# Side-chain swaps in a minibinder against ribonuclease VapC

The target is the bacterial ribonuclease VapC.

Target sequence: MSTGYMLDTSICIEILRGRSAALNARLRSEHEPLHVSTVVVMELAVGPSKLADSRRAERLESFLARLDILAFDEDAARHTAAIRADLERRGRPIGPYDYQIAGHARSRGLTVVTRNTGEFERVAGLRVEDWSDVGKGVHE

Starting binder sequence: MRELTDEEEAEYYRLEREFAKAWPRPRIDPDEILGTPYENFLRMRRRVLSSTDPEVLSSARLREALARLEAFFAEVEAR

All structures and binding effects described here are computed predictions, not measurements.

## The first helix and the loop after it

Round 1 makes two swaps in the starting binder, E16D/L34F. E16, on the first helix, forms a hydrogen bond with target S62 and a salt bridge with target R66. Binder L34, in the loop, rests against target L16, and its backbone bonds to target R59. The pair is predicted to be damaging, so the starting design stays. D16 keeps the same partners, while F34 shifts to target I15 and G18, and binder D29 loses its salt bridge to target R28. The larger ring may displace the loop, but neither swap can be blamed alone.

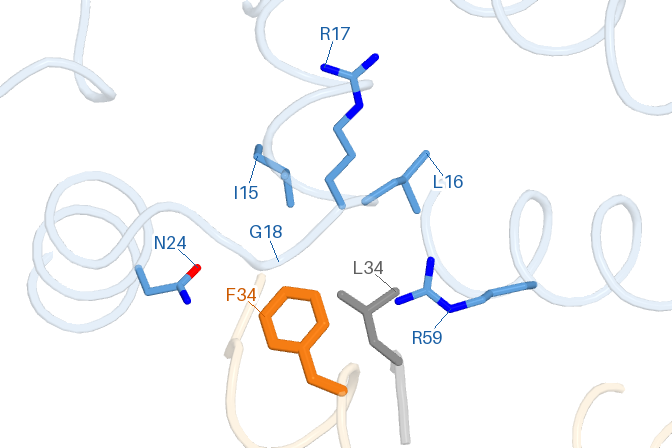
L34F near target I15, L16, G18 and R59, with the old side chain gray, the new one orange and target residues blue. Here and below, any dashes link polar atoms that lie close in one sampled model; the discussion ignores those that don't recur across predictions.

Round 2 tries I28E in the loop, where the isoleucine nestles against target L27, F63 and L67. By the model, this variant is far less likely to bind, and it is dropped. It cannot be placed reliably on the target, so its contacts are unknown. A likely cause is the cost of stripping water from a charged group to set it among hydrophobic side chains.

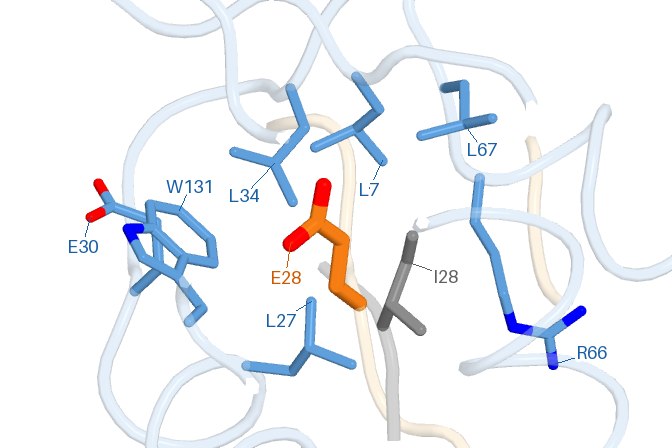
I28E, with the variant laid onto the earlier design's pose, near target L27, L34, R66 and L67.

Round 3 combines R17K/F19Y on the first helix. Binder R17 forms a salt bridge with target E58 and leans on target E61, whereas F19 has no consistent partner on the target. The combination is predicted to be advantageous and becomes the best design so far. K17 lies against target E61 and S62, Y19 grazes target R66, and binder Y13 gains contact with target R59 and S62. The helix may sit more snugly, though the credit cannot be divided between the swaps.

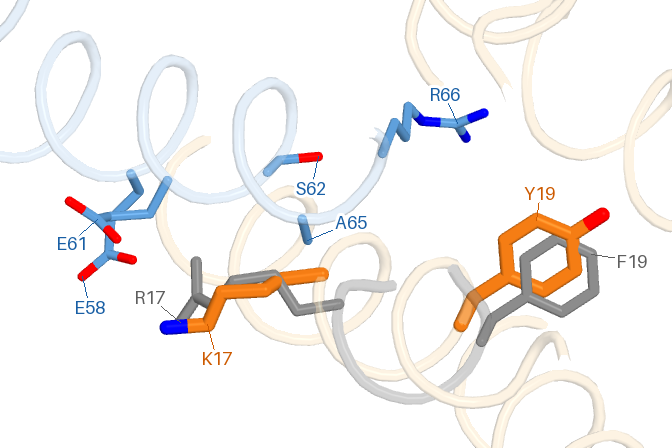
R17K/F19Y beside target E58, E61, S62, A65 and R66.

Round 4 introduces K21L, replacing a lysine that only brushes target A65. The model makes this design more likely to bind, and the swap is carried forward. L21 settles onto target A65, binder K17 gains a salt bridge to target E61, and binder P26 reaches target D68. The alanine side chain offers only a methyl group, which probably suits a hydrophobic neighbor better than a charged one.

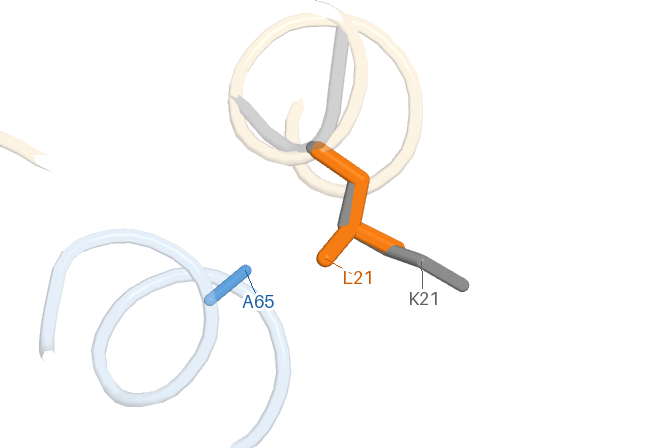
K21L next to target A65.

## Around target R66 and the neighboring loop

Round 5 tests R27P. The side chain of binder R27 hydrogen-bonds to the target backbone at R28 and E30, and both touches and bonds to target H31. Its own backbone pairs with that of target R66. The swap is predicted to be damaging and is not kept. P27 retains a backbone bond to target R66 but loses the other links, and binder P26 parts from target P33 and L67. Proline cannot donate hydrogen bonds and restricts backbone angles, and either property could contribute.

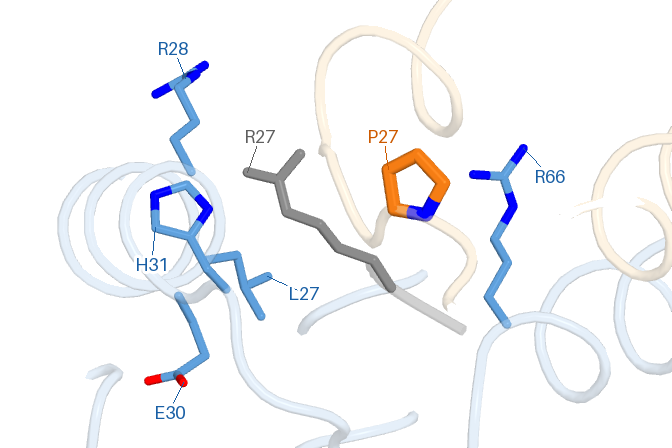
R27P among target R28, E30, H31 and R66.

Round 6 makes I28G. In the best design so far, I28 touches target I15, L27, F63, R66 and L67. The prediction is strongly damaging, so isoleucine stays. G28 only skims target E30, E32, P33 and R66, and binder R25 loses its hold on target E32 and P33. Removing the side chain probably leaves the hydrophobic patch uncovered and the loop looser, and new contacts farther along the loop do not appear to compensate.

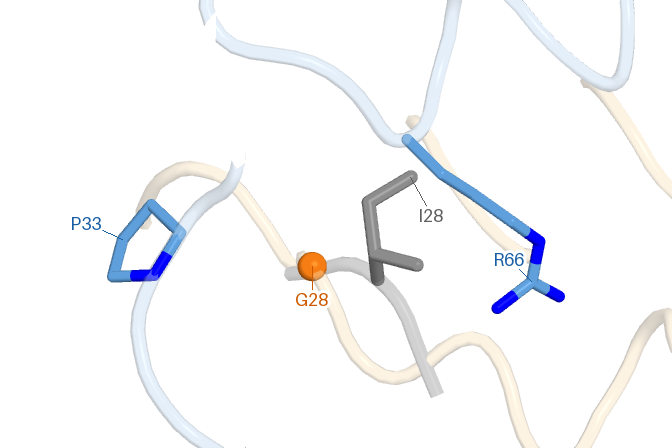
I28G, with the old binder laid onto the new pose, near target P33 and R66.

Round 7 turns to E16A. The glutamate touches and hydrogen-bonds to target S62 and forms a salt bridge with target R66. This swap is predicted to be advantageous and joins the best design so far. A16 makes only glancing contact with those residues, so no new bond explains the gain. However, binder R47 no longer sits close to target R66, which may ease repulsion between positive charges. The glutamate's bonds may also have failed to repay the cost of taking it out of water.

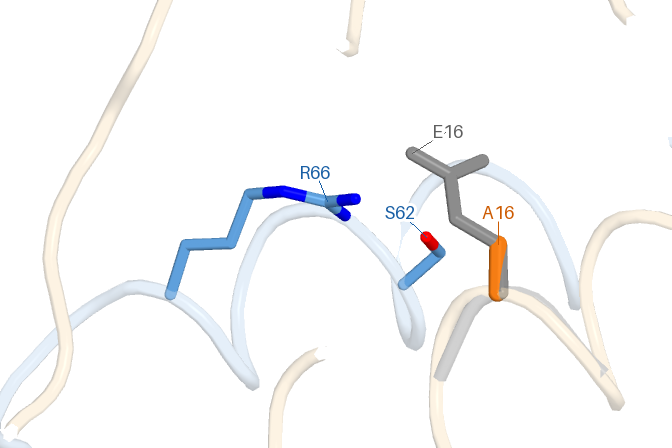
E16A facing target S62 and R66.

Round 8 tries R27K, replacing the arginine that bonds to target H31 and to the target backbone at R28, E30 and R66. Lysine is predicted to be tolerated, with no clear gain, so R27 remains. K27 keeps the bonds to target E30 and R66 and gives up the others. Set beside the proline result, this suggests that a flexible hydrogen-bond donor is enough here.

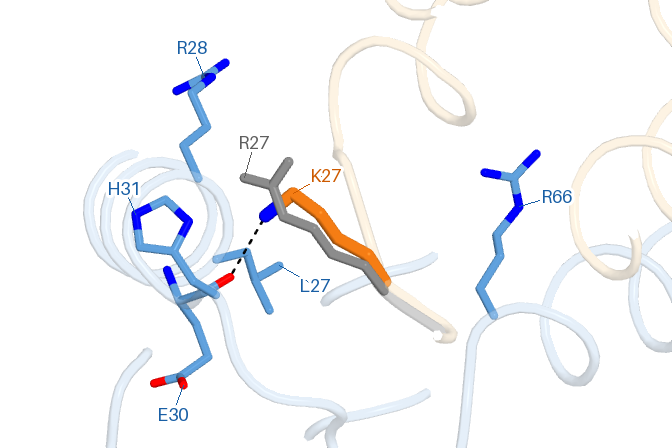
R27K among target R28, E30, H31 and R66.

Round 9 brings I28Q to the isoleucine lying against target I15, L27, F63 and L67. The variant is less likely to bind, by the model, and is set aside. Q28 hydrogen-bonds to the backbone of target E32, touches target L34 and makes a backbone bond to target R66, but leaves the original hydrophobic partners. Binder R27 also loses its bonds to target R28 and E30. As with glutamate and glycine, the loss of nonpolar bulk is the likely problem.

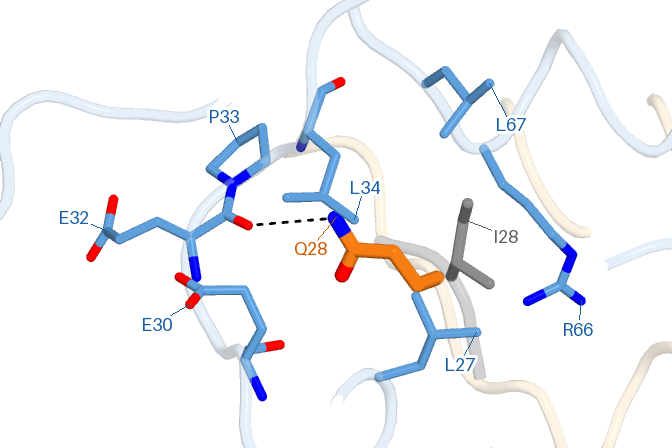
I28Q near target L27, E32, L34, R66 and L67.

Round 10 makes D31G, at a loop aspartate that forms a salt bridge with target R28. Predicted binding is about the same, and D31 is retained. G31 has no lasting contact with the target, and binder R27 no longer rests against target H31. The bridge seems to add little, perhaps because water competes well for both charges.

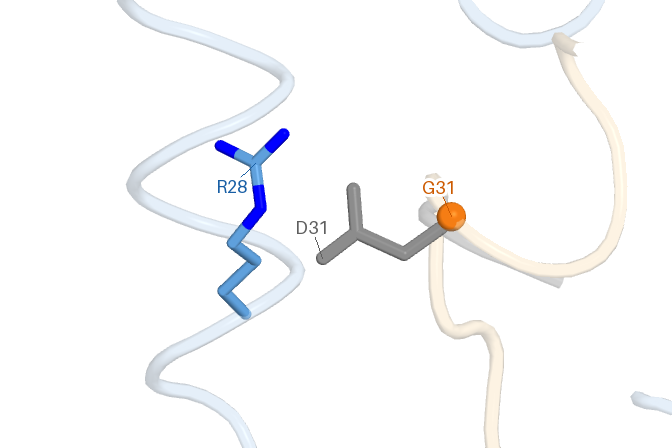
D31G beside target R28.

## The binder's helices and the target helix around E58 and E61

Round 11 tests Y13F. The tyrosine spreads across target R55, E58, R59 and S62. The swap is predicted to be tolerated, leaving the best design so far unchanged. F13 covers the same residues, which suggests that the aromatic ring does the work and the hydroxyl is dispensable.

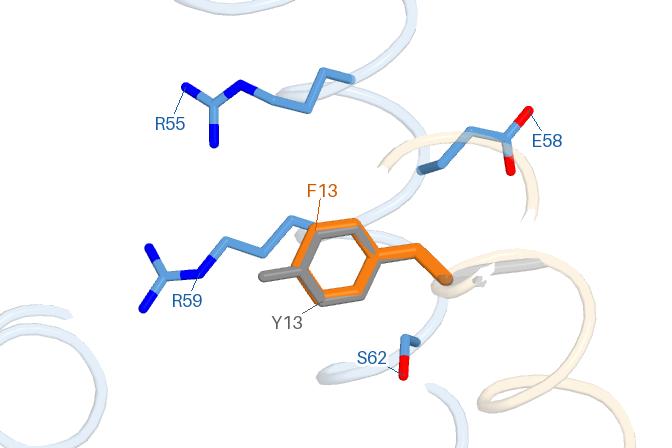
Y13F against target R55, E58, R59 and S62.

Round 12 tries R14K, where the arginine both touches target E58 and forms a salt bridge with it. By the model, the variant is about as likely to bind, and R14 stays. K14 still lies against target E58 but without the bridge, so this particular charge pairing appears to matter little.

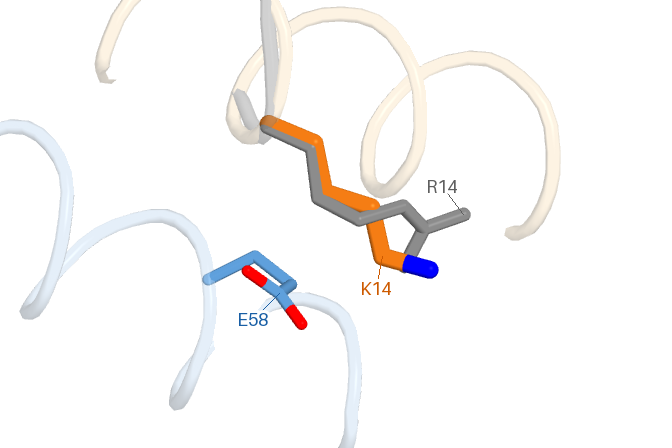
R14K next to target E58.

Round 13 moves to the binder's second helix with M44Q. The methionine only just reaches target R66. Glutamine is predicted to be tolerated but is not adopted. Q44 makes the same faint contact, while binder I28 loses touch with target I15. Position 44 is probably too peripheral for this change in polarity to matter.

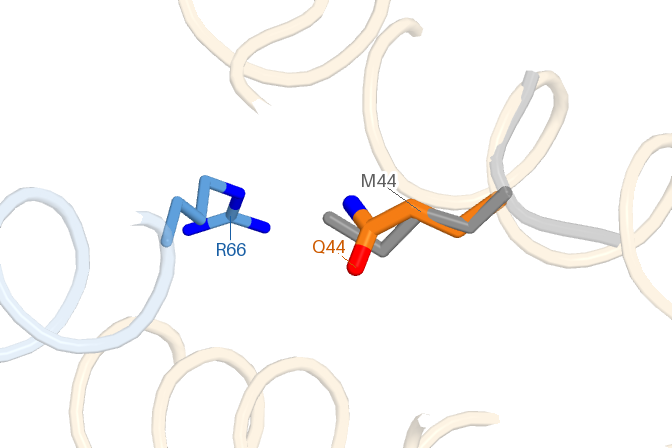
M44Q near target R66.

Round 14 pairs E9Y/K17Y on the first helix. E9 leans on target R55, and K17 lies along target E61 and S62, with a salt bridge to the glutamate. Together the swaps are predicted to be highly damaging, and both are discarded. Y9 finds no stable partner. Y17 touches target E61, S62 and A65 without a salt bridge, and binder Y13 loses target S62. A ring at position 17 may disturb the seating of the helix, but this round cannot separate that from the loss at position 9.

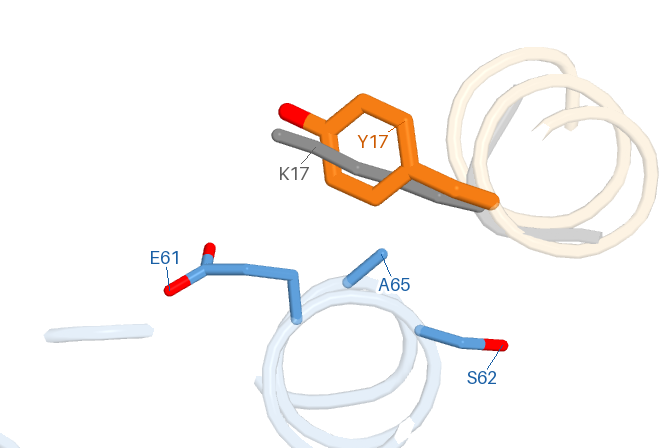
K17Y beside target E61, S62 and A65.

Round 15 changes that lysine alone with K17W, starting from the same contacts with target E61 and S62. The model makes this variant far less likely to bind, so K17 stays. W17 still touches both residues, but the salt bridge is gone and binder Y13 again parts from target S62. A bulky, uncharged ring seems ill suited to this polar, acidic stretch.

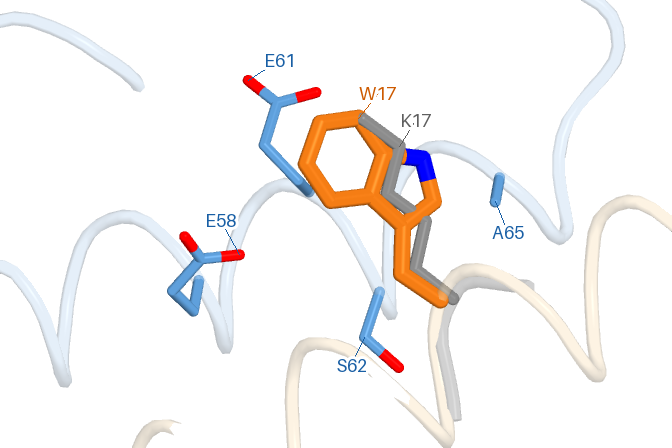
K17W among target E58, E61, S62 and A65.

Round 16 makes A10S, at an alanine in light contact with target S54, R55 and E58. It is predicted to be tolerated and is not carried forward. S10 adds a hydrogen bond to target E58, while binder Y13 loses target S62. The changes may offset each other, or the new bond may merely replace one to water.

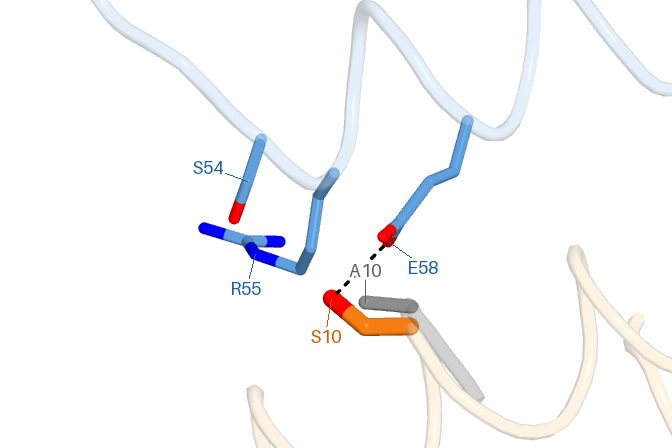
A10S near target S54, R55 and E58.

Round 17 tries K17R, restoring the original residue in place of the lysine that touches target S62 and bridges to target E61. Predicted binding is essentially unchanged, and lysine is kept. Binder R17 touches both residues without the salt bridge. Losing that bridge is therefore unlikely to explain the aromatic results alone, and flexibility or positive charge may matter more. The result also cautions against crediting R17K for round 3, although the surrounding residues have since changed.

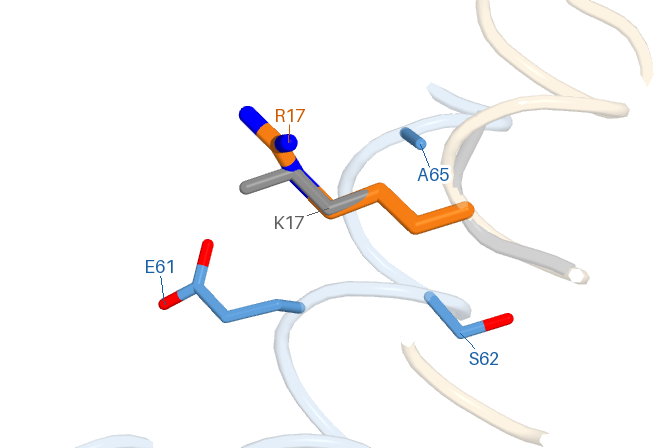
K17R beside target E61, S62 and A65.

## The whole interface

The best design overall comes from round 7 and carries E16A/R17K/F19Y/K21L. By the model, it is far more likely to bind than the starting design, and its interface is predicted with confidence.

Final binder sequence: MRELTDEEEAEYYRLAKEYALAWPRPRIDPDEILGTPYENFLRMRRRVLSSTDPEVLSSARLREALARLEAFFAEVEAR

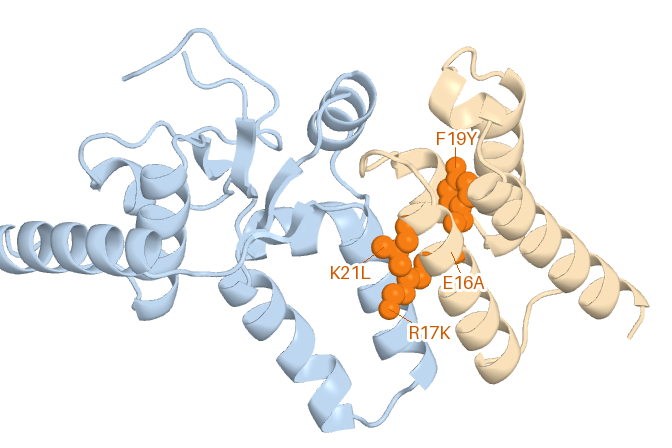
The whole final complex, with the target pale blue, the binder pale orange and the side chains of E16A/R17K/F19Y/K21L as orange spheres.

The predictions favor a binder whose loop sets a hydrophobic side chain at position 28 against target I15, L27, F63 and L67, with isoleucine the best of those tried. Beside it, position 27 suits arginine or lysine, either of which can donate hydrogen bonds to the target backbone.

Along the binder's first helix, they favor alanine over glutamate at 16, a flexible positive residue at 17 near target E61, and leucine at 21 against target A65. Either tyrosine or phenylalanine serves at 13. Binder positions 10, 14, 31 and 44 accept the swaps tried, so gaining or losing a polar bond is by itself a poor guide. The choices the predictions warn against are glycine or a polar or charged residue at 28, proline at 27, and a large aromatic ring at 17.